User: Which surface of the quinol monooxygenase YgiN from Actinomycetes does this minibinder cover?

Target: MRPVTVVLLLRARPGSEDRLRTALEGMIEPSLDEPGCLAYQPYVDPNRPDRMAVYEEWRDEEALREHWRTPYFRHVAAVLPGILAEPMVLRRLVPADEGG

Starting design: EEKPYKLVLFKDGEEIDKVDITKSEWEKIRDLAGEDDEKSKKKLFKVLKKLLLKIAKEVGLTEKEIDNIIKHFLDKDRSPDRYMYLFRQQ

Predicted structure:
């Protein structure tokens, strides 16, 4: 099984900065409680509070897929288009094949 | 015309296709998603369906599968084999 690293870059609409931060912060505890979650770390740019990044690590692709099925993820994904100034950047980083 | 954004279709965590979208198309999605009424949700559903239809033949999507992908995107309790999200182009 291969770990999956995901980096998300997000920018809130003017006036929605707290909504974005609250939505992503609310994901921390339930995501970390998922058996396949290795890391879930949102941060805010201190000079640009409308900009956030999320660093995620998942045990394997199945773990990431299970995360995307959760009700709390689906809720956040559904509200994001109304919060974001533009669609987020997703960068998926897959480590080299480790074999075993 | 510039298409700075994309609607990306996934299966098993991997991108399998995408629809390049314009700033105008994104702004319509954003504005409809920001409204909190059933009429706006129905309009948003139609906008997203029009976009997915552009790639439906290429990836072999039926209309029912398209509907399920959109329902999942709009906070439905279904987990279709294929799903989508919106991203900025690199």
């Amino acid at each position: 099984m291969r770990p999956v690293t995901v980096v998300l870059l997000l920018r809130a609409r003017p006036g929605s900065e707290d909504r974005l931060r609250t939505a992503l912060e609310g994901m921390i505890e339930p995501s970390l409680d998922e058996p396949g979650c290795l890391a879930y770390q949102p941060y805010v740019d201190p000079n640009r509070p409308d900009r956030m990044a999320v660093y995620e690590e998942w045990r394997d692709e199945e773990a990431l897929r299970e995360h995307w099925r959760t009700p709390y993820f689906r809720h956040v994904a559904a509200v994001l288009p109304g919060i974001l100034a533009e669609p987020m950047v997703l960068r998926r980083l897959v480590p080299a094949d480790e074999g075993g | 015309e510039e298409k700075p954004y994309k609607l990306v279709l996934f299966k098993d965590g991997e991108e399998i296709d995408k629809v390049d979208i314009t700033k105008s198309e994104w702004e319509k999605i954003r504005d409809l998603a920001g409204e909190d009424d059933e009429k706006s949700k129905k309009k948003l559903f139609k906008v997203l369906k029009k976009l997915l239809l552009k790639i439906a033949k290429e990836v072999g999507l039926t209309e029912k599968e398209i509907d399920n992908i959109i329902k999942h995107f709009l906070d439905k309790d279904r987990s279709p084999d294929r799903y989508m999200y919106l991203f900025r182009q690199q």

Model: It covers a helical stretch, a neighboring strand and nearby loops, where hydrophobic side chains lie among charged ones. All structures and binding outcomes here are computed predictions, not measurements. Each trial edits the incumbent, the best binder so far, and is compared with it.

User: Evaluate F87W: better binder, worse binder, or equivalent?

Model: A far worse binder, by prediction. Binder F87 rests against target M88 and L90, and with tryptophan there is no reliable bound structure. The larger ring may not fit against that strand.

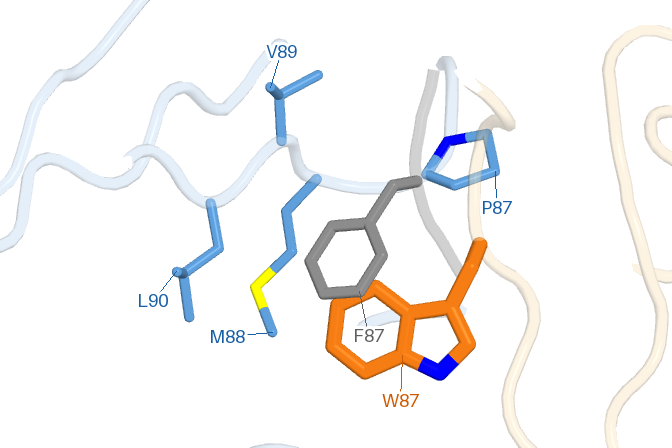
F87W beside target P87, M88, V89 and L90, with the old side chain gray, the new one orange and target residues blue. Dashes in these pictures mark polar contacts in a single prediction; the text goes by what most predictions agree on, which may be fewer bonds.

User: Does K76W+D77L undermine what the incumbent already does well?

Model: Yes, predicted binding suffers badly. Both binder loop residues only graze target R74, and the variant cannot be placed with confidence. Trading charges for bulky hydrophobic groups may disturb the loop, though neither edit is isolated.

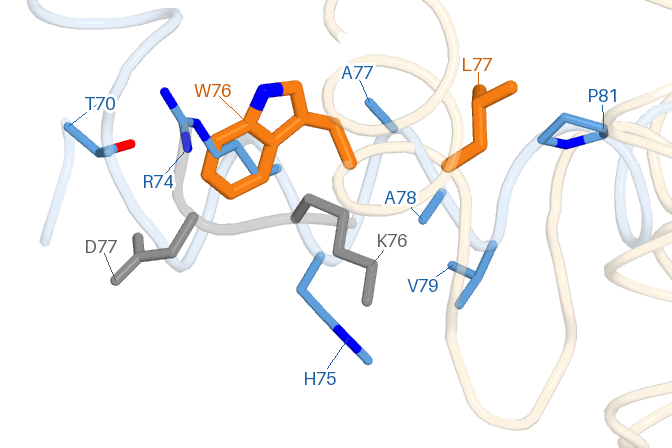
K76W+D77L laid onto the incumbent's pose, near target R74, H75 and A78.

User: If we make W26R, do we lose affinity?

Model: Yes, predicted affinity falls steeply. W26, in the binder's first helix, lies against target P81, A85, E86 and P87 and hydrogen-bonds to the A85 backbone. Arginine yields no convincing complex, probably because a flexible, charged chain cannot replace that broad ring.

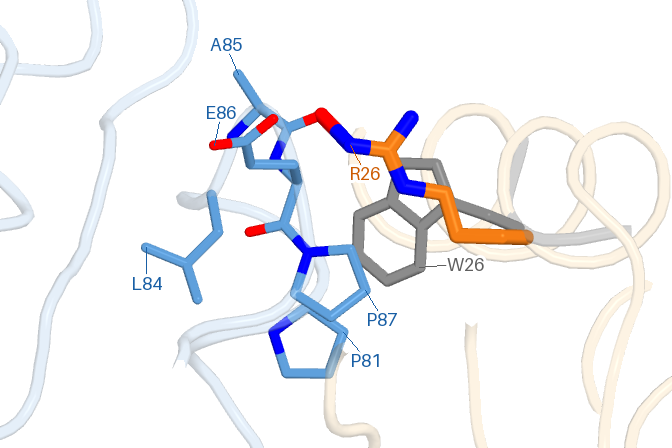
W26R beside target P81, A85, E86 and P87.

User: Were the binder to carry D12N+R78P, how would it fare?

Model: Far better in the predictions, and it becomes the incumbent. Binder loop position 12 trades a salt bridge with target R65 for packing and a backbone hydrogen bond to target R69, while binder E14 takes over R65. Binder P78 keeps its loop's backbone bond to target R74 and adds packing on R74 and A78, although binder H72 loses touch with R74. Proline may steady the loop, but the credit belongs to the pair.

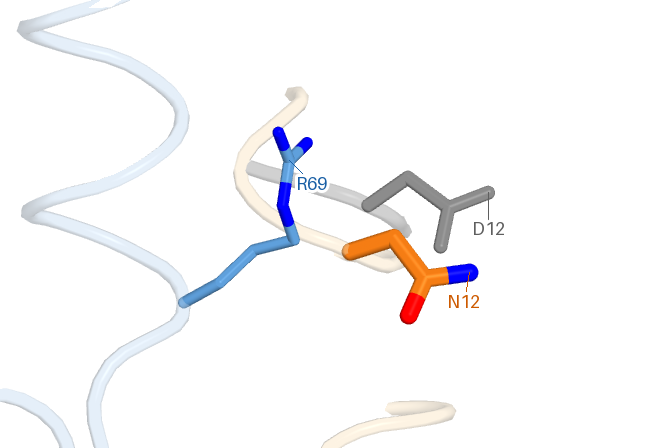
D12N near target R69, with the old binder laid onto the new pose.

User: Does R30I make the binder stick better?

Model: No, modelled binding is much worse, with no dependable pose. In the binder's first helix, R30 packs against target R13 and A85 and hydrogen-bonds to the A85 backbone. Isoleucine removes the like-charge pairing with R13, but arginine's reach and hydrogen bonding seem to matter more.

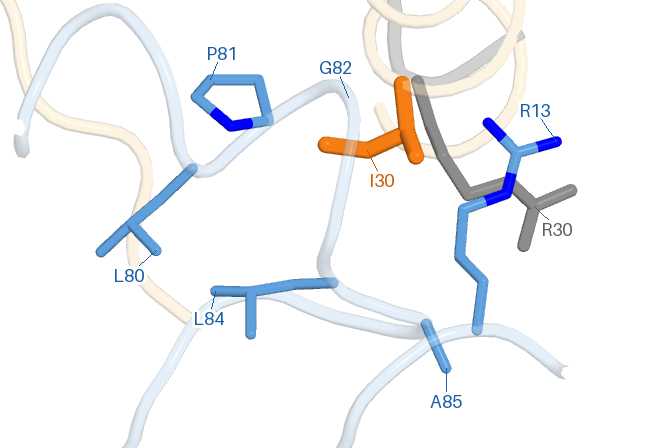
R30I laid onto the incumbent's pose, near target R13 and A85.

User: Evaluate N12E+R30V: better, worse, or equivalent?

Model: Far worse, as computed. Binder N12 contacts target R69, and binder R30 contacts target R13 and A85, but the variant finds no settled placement. Valine may share isoleucine's shortcomings, though the glutamate could also contribute.

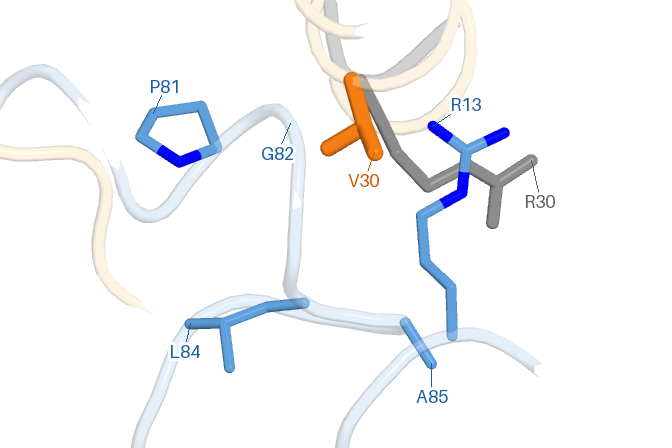
R30V laid onto the incumbent's pose, near target R13 and A85.

User: Does F73Y+R88M undermine the incumbent?

Model: Yes, severely, the predictions say. Binder F73, in the third helix, touches target A78. Binder R88, on the third strand, forms a salt bridge with target E86 and pairs backbones with target M88. No trustworthy complex remains to show which edit does the harm.

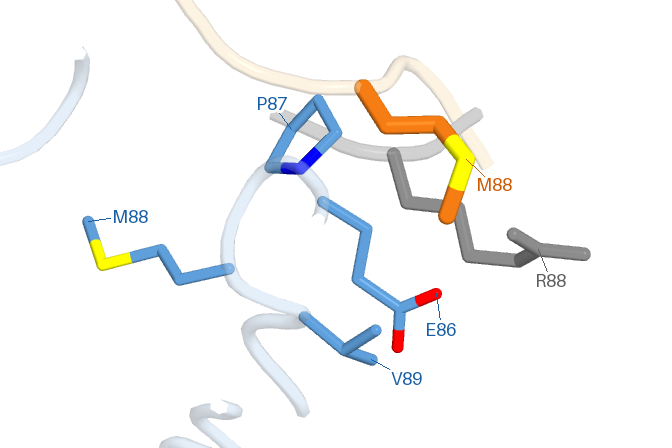
R88M beside target E86, P87, M88 and V89.

User: If we make Q90R, do we lose affinity?

Model: Yes, predicted affinity falls. The binder's terminal Q90 hydrogen-bonds to target R91 and the backbone of target L90. Arginine loses those bonds and only brushes target V89 and R91, perhaps repelled by the latter's positive charge.

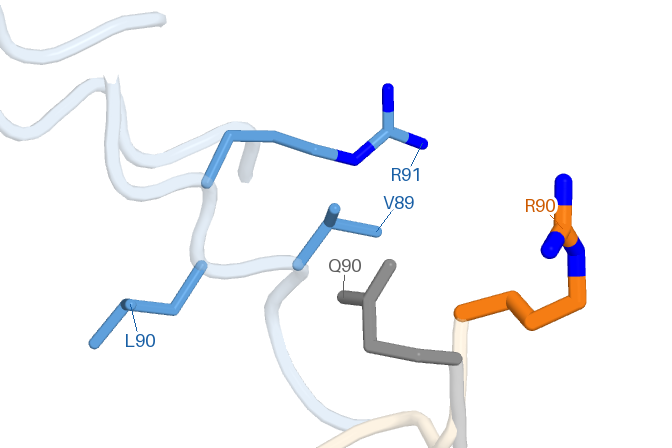
Q90R beside target V89, L90 and R91.

User: How would a binder carrying F73Q+P78D fare?

Model: Likely far worse than the incumbent. Binder F73 and P78 both lean on target A78, and P78 also meets target R74. The variant has no credible pose, and polar replacements plausibly suit that small hydrophobic patch poorly.

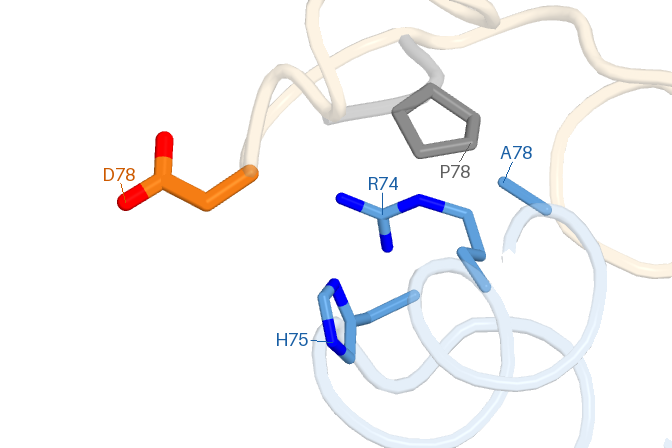
P78D laid onto the incumbent's pose, near target R74, H75 and A78.

User: Does A33M+R88M make the binder stick better?

Model: No, expected binding is much weaker. Binder A33, in the first helix, sits against target P81, and binder R88 lies along the target strand. The variant cannot be positioned reliably. Methionine may crowd P81, but R88M clouds that reading.

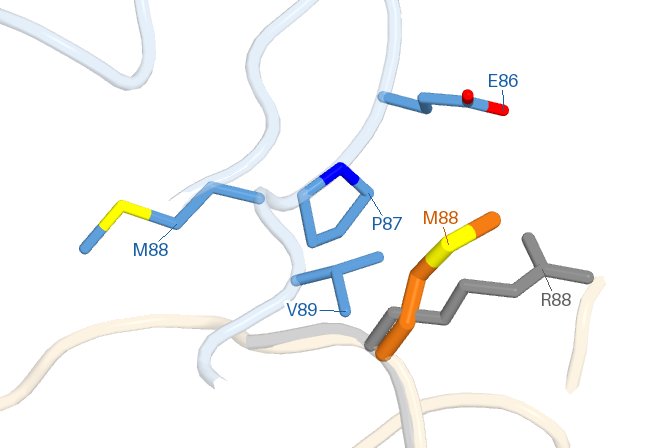
R88M beside target E86, P87, M88 and V89.

User: Evaluate N12Y: better, worse, or equivalent?

Model: About equivalent in prediction, so the incumbent keeps N12. Tyrosine preserves both the packing against target R69 and the hydrogen bond to it, which comes from the binder's backbone.

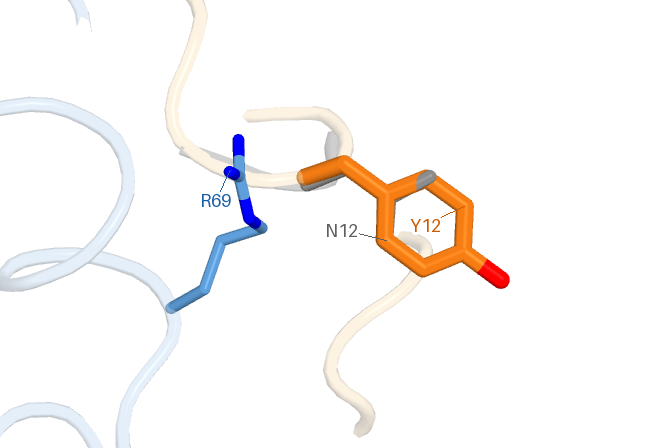
N12Y beside target R69.

User: Does G13Y+R30E undermine what the incumbent does well?

Model: Yes, the computed loss is large, and no clear pose emerges. Binder loop residue G13 skims target R65, W68 and R69, where tyrosine may lack room. Glutamate at binder position 30 could attract target R13, but cannot donate arginine's hydrogen bond to target A85. Either edit could be responsible.

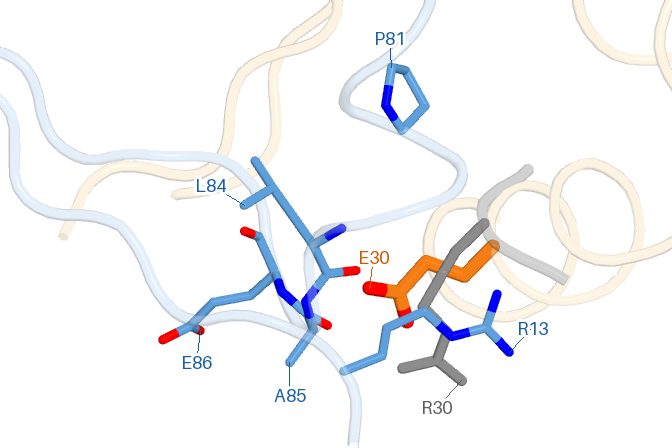
R30E laid onto the incumbent's pose, near target R13 and A85.

User: If we make R82G, do we lose affinity?

Model: No, we gain predicted affinity, and this becomes the incumbent. Neither residue at this binder loop position holds a steady target contact. Elsewhere, binder Y83 gains packing on target F73, and binder N12 stops packing on target R69. These contacts do not clearly explain the gain.

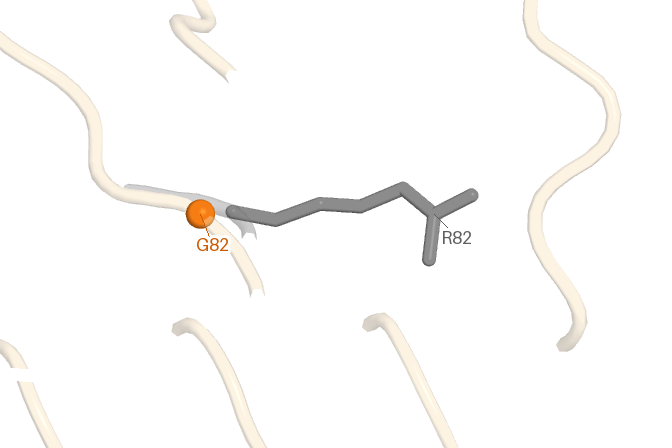
R82G, with no target residue close enough to be drawn.

User: Were the binder to carry R88L, how would it fare?

Model: Likely better than the incumbent, so the edit is carried forward. Arginine's salt bridge to target E86 and backbone pairing with target M88 give way to leucine packing against target M88 and L90. Binder F73 also gains contact with target A77 and P81. Hydrophobic packing appears to outweigh the lost polar bonds, so the earlier R88M pairs are no proof that arginine is needed.

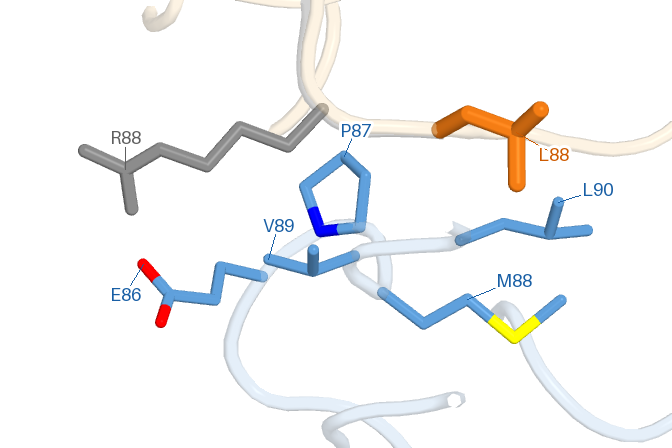
R88L beside target E86, M88 and L90.

User: Does S79Y make the binder stick better?

Model: No, predicted binding is far worse. The backbone of binder loop residue S79 hydrogen-bonds to target R74, whereas tyrosine makes no lasting target contact. Binder M84 also comes away from target F73 and R74 as binder Y85 moves in, suggesting that the bulky ring rearranges this region.

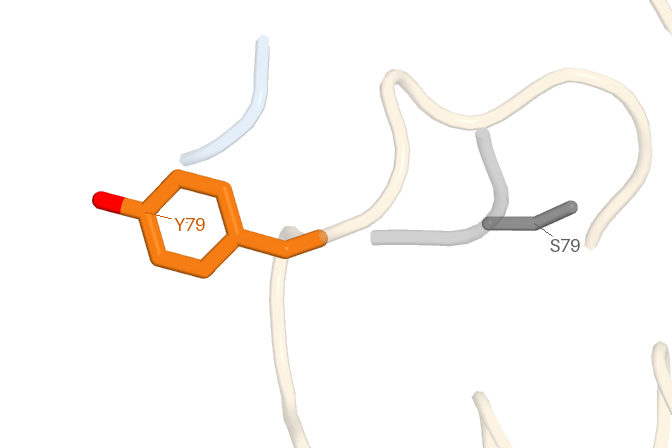
S79Y, with the old binder laid onto the new pose and no target residue near enough to draw.

User: Evaluate N12Q: better, worse, or equivalent?

Model: Far worse, as modelled. Glutamine keeps the same contacts with target R69, yet binder W26 loses its packing on target P81 and its bond to target A85. Those distant losses may matter. Local contacts do not explain the drop, nor does size alone, since tyrosine is tolerated in an earlier trial.

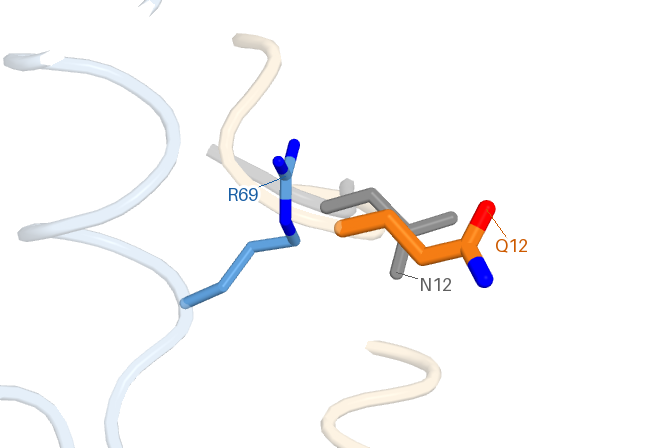
N12Q beside target R69.

User: Does Y83L+M84F undermine the incumbent?

Model: Yes, the predicted setback is large. On the binder's third strand, Y83 hardly reaches target R74, while M84 nestles against target F73, R74 and A77. The variant lacks a reliable pose. A rigid ring may not fit where flexible methionine does, though Y83L could contribute.

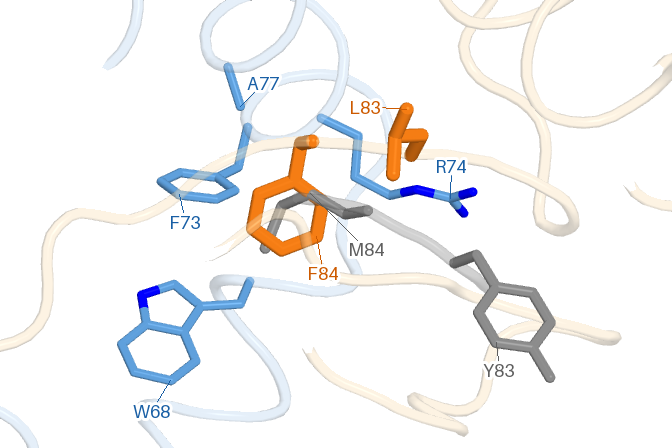
Y83L+M84F near target W68, F73, R74 and A77.

User: If we make A33W+F73Y, do we lose affinity?

Model: Yes, computed affinity drops sharply. Binder W33 still touches target P81 and adds G82, but binder Y73 keeps only target A78, losing A77 and P81. Binder W26 also loses target L84. The added bulk may push this patch apart, with neither edit singled out.

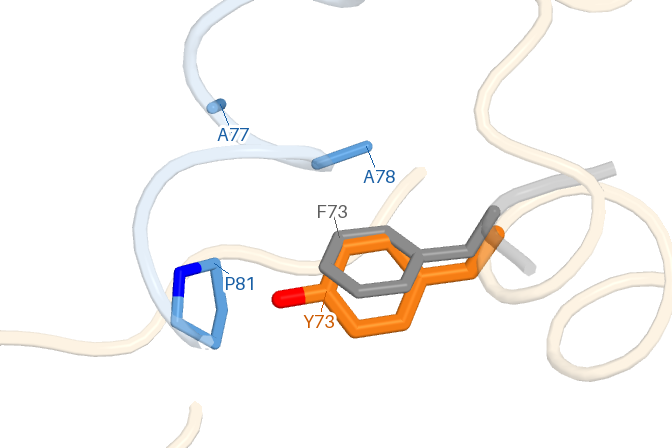
Binder edit F73Y beside target A77, A78 and P81.

User: How would the binder fare with K76R?

Model: Likely far worse than the incumbent. This binder loop position keeps its backbone bond to target H75 and its packing on target V79, but loses target A78. Binder F73 also slips off target A77 and P81. The charge is unchanged, so arginine's broader shape is the probable cause.

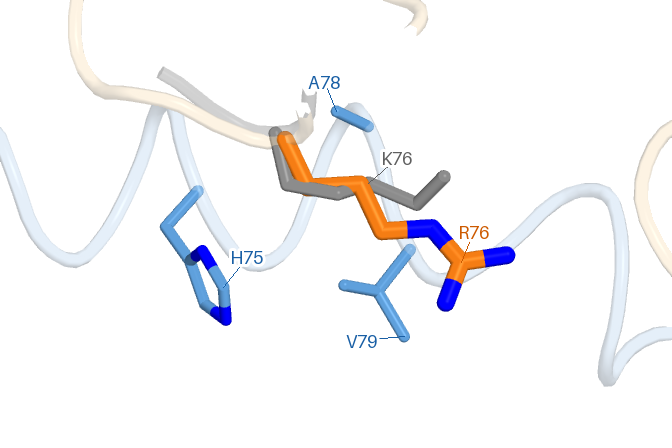
K76R beside target H75, A78 and V79.

User: Which design comes out best overall?

Model: The one carrying D12N+R78P+R82G+R88L, which is predicted to bind far better than the start, with a confidently modelled interface.

Final design: EEKPYKLVLFKNGEEIDKVDITKSEWEKIRDLAGEDDEKSKKKLFKVLKKLLLKIAKEVGLTEKEIDNIIKHFLDKDPSPDGYMYLFLQQ

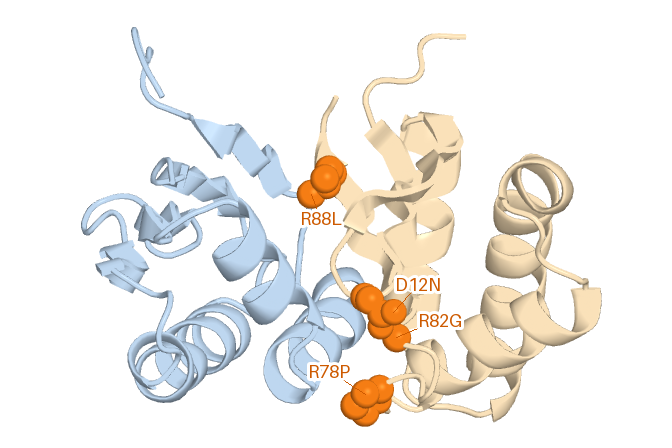
The whole final complex, with the target pale blue, the binder pale orange and side chains that differ from the start as orange spheres.

User: What does this target want from a binder?

Model: The predictions favor close hydrophobic packing edged by hydrogen bonds. In the binder's first helix, they favor a broad tryptophan at 26 over target P81 and the loop from L84 to P87, and a long, hydrogen-donating arginine at 30 reaching target A85. Against the target's helical stretch, they favor binder F73, K76 and M84, with small A33 beside target P81, although only K76 is tested alone. Against target M88 and L90, they prefer leucine to arginine at binder position 88, and nearby they prefer glutamine to arginine at 90.

In the binder's loops, they favor asparagine or tyrosine at 12, proline at 78, a small serine at 79 and glycine at 82. They disfavor larger rings at binder positions 79 and 87, glutamine at 12, and every tested replacement of W26 or R30. Even edits that look conservative, such as N12Q and K76R, carry large predicted costs here.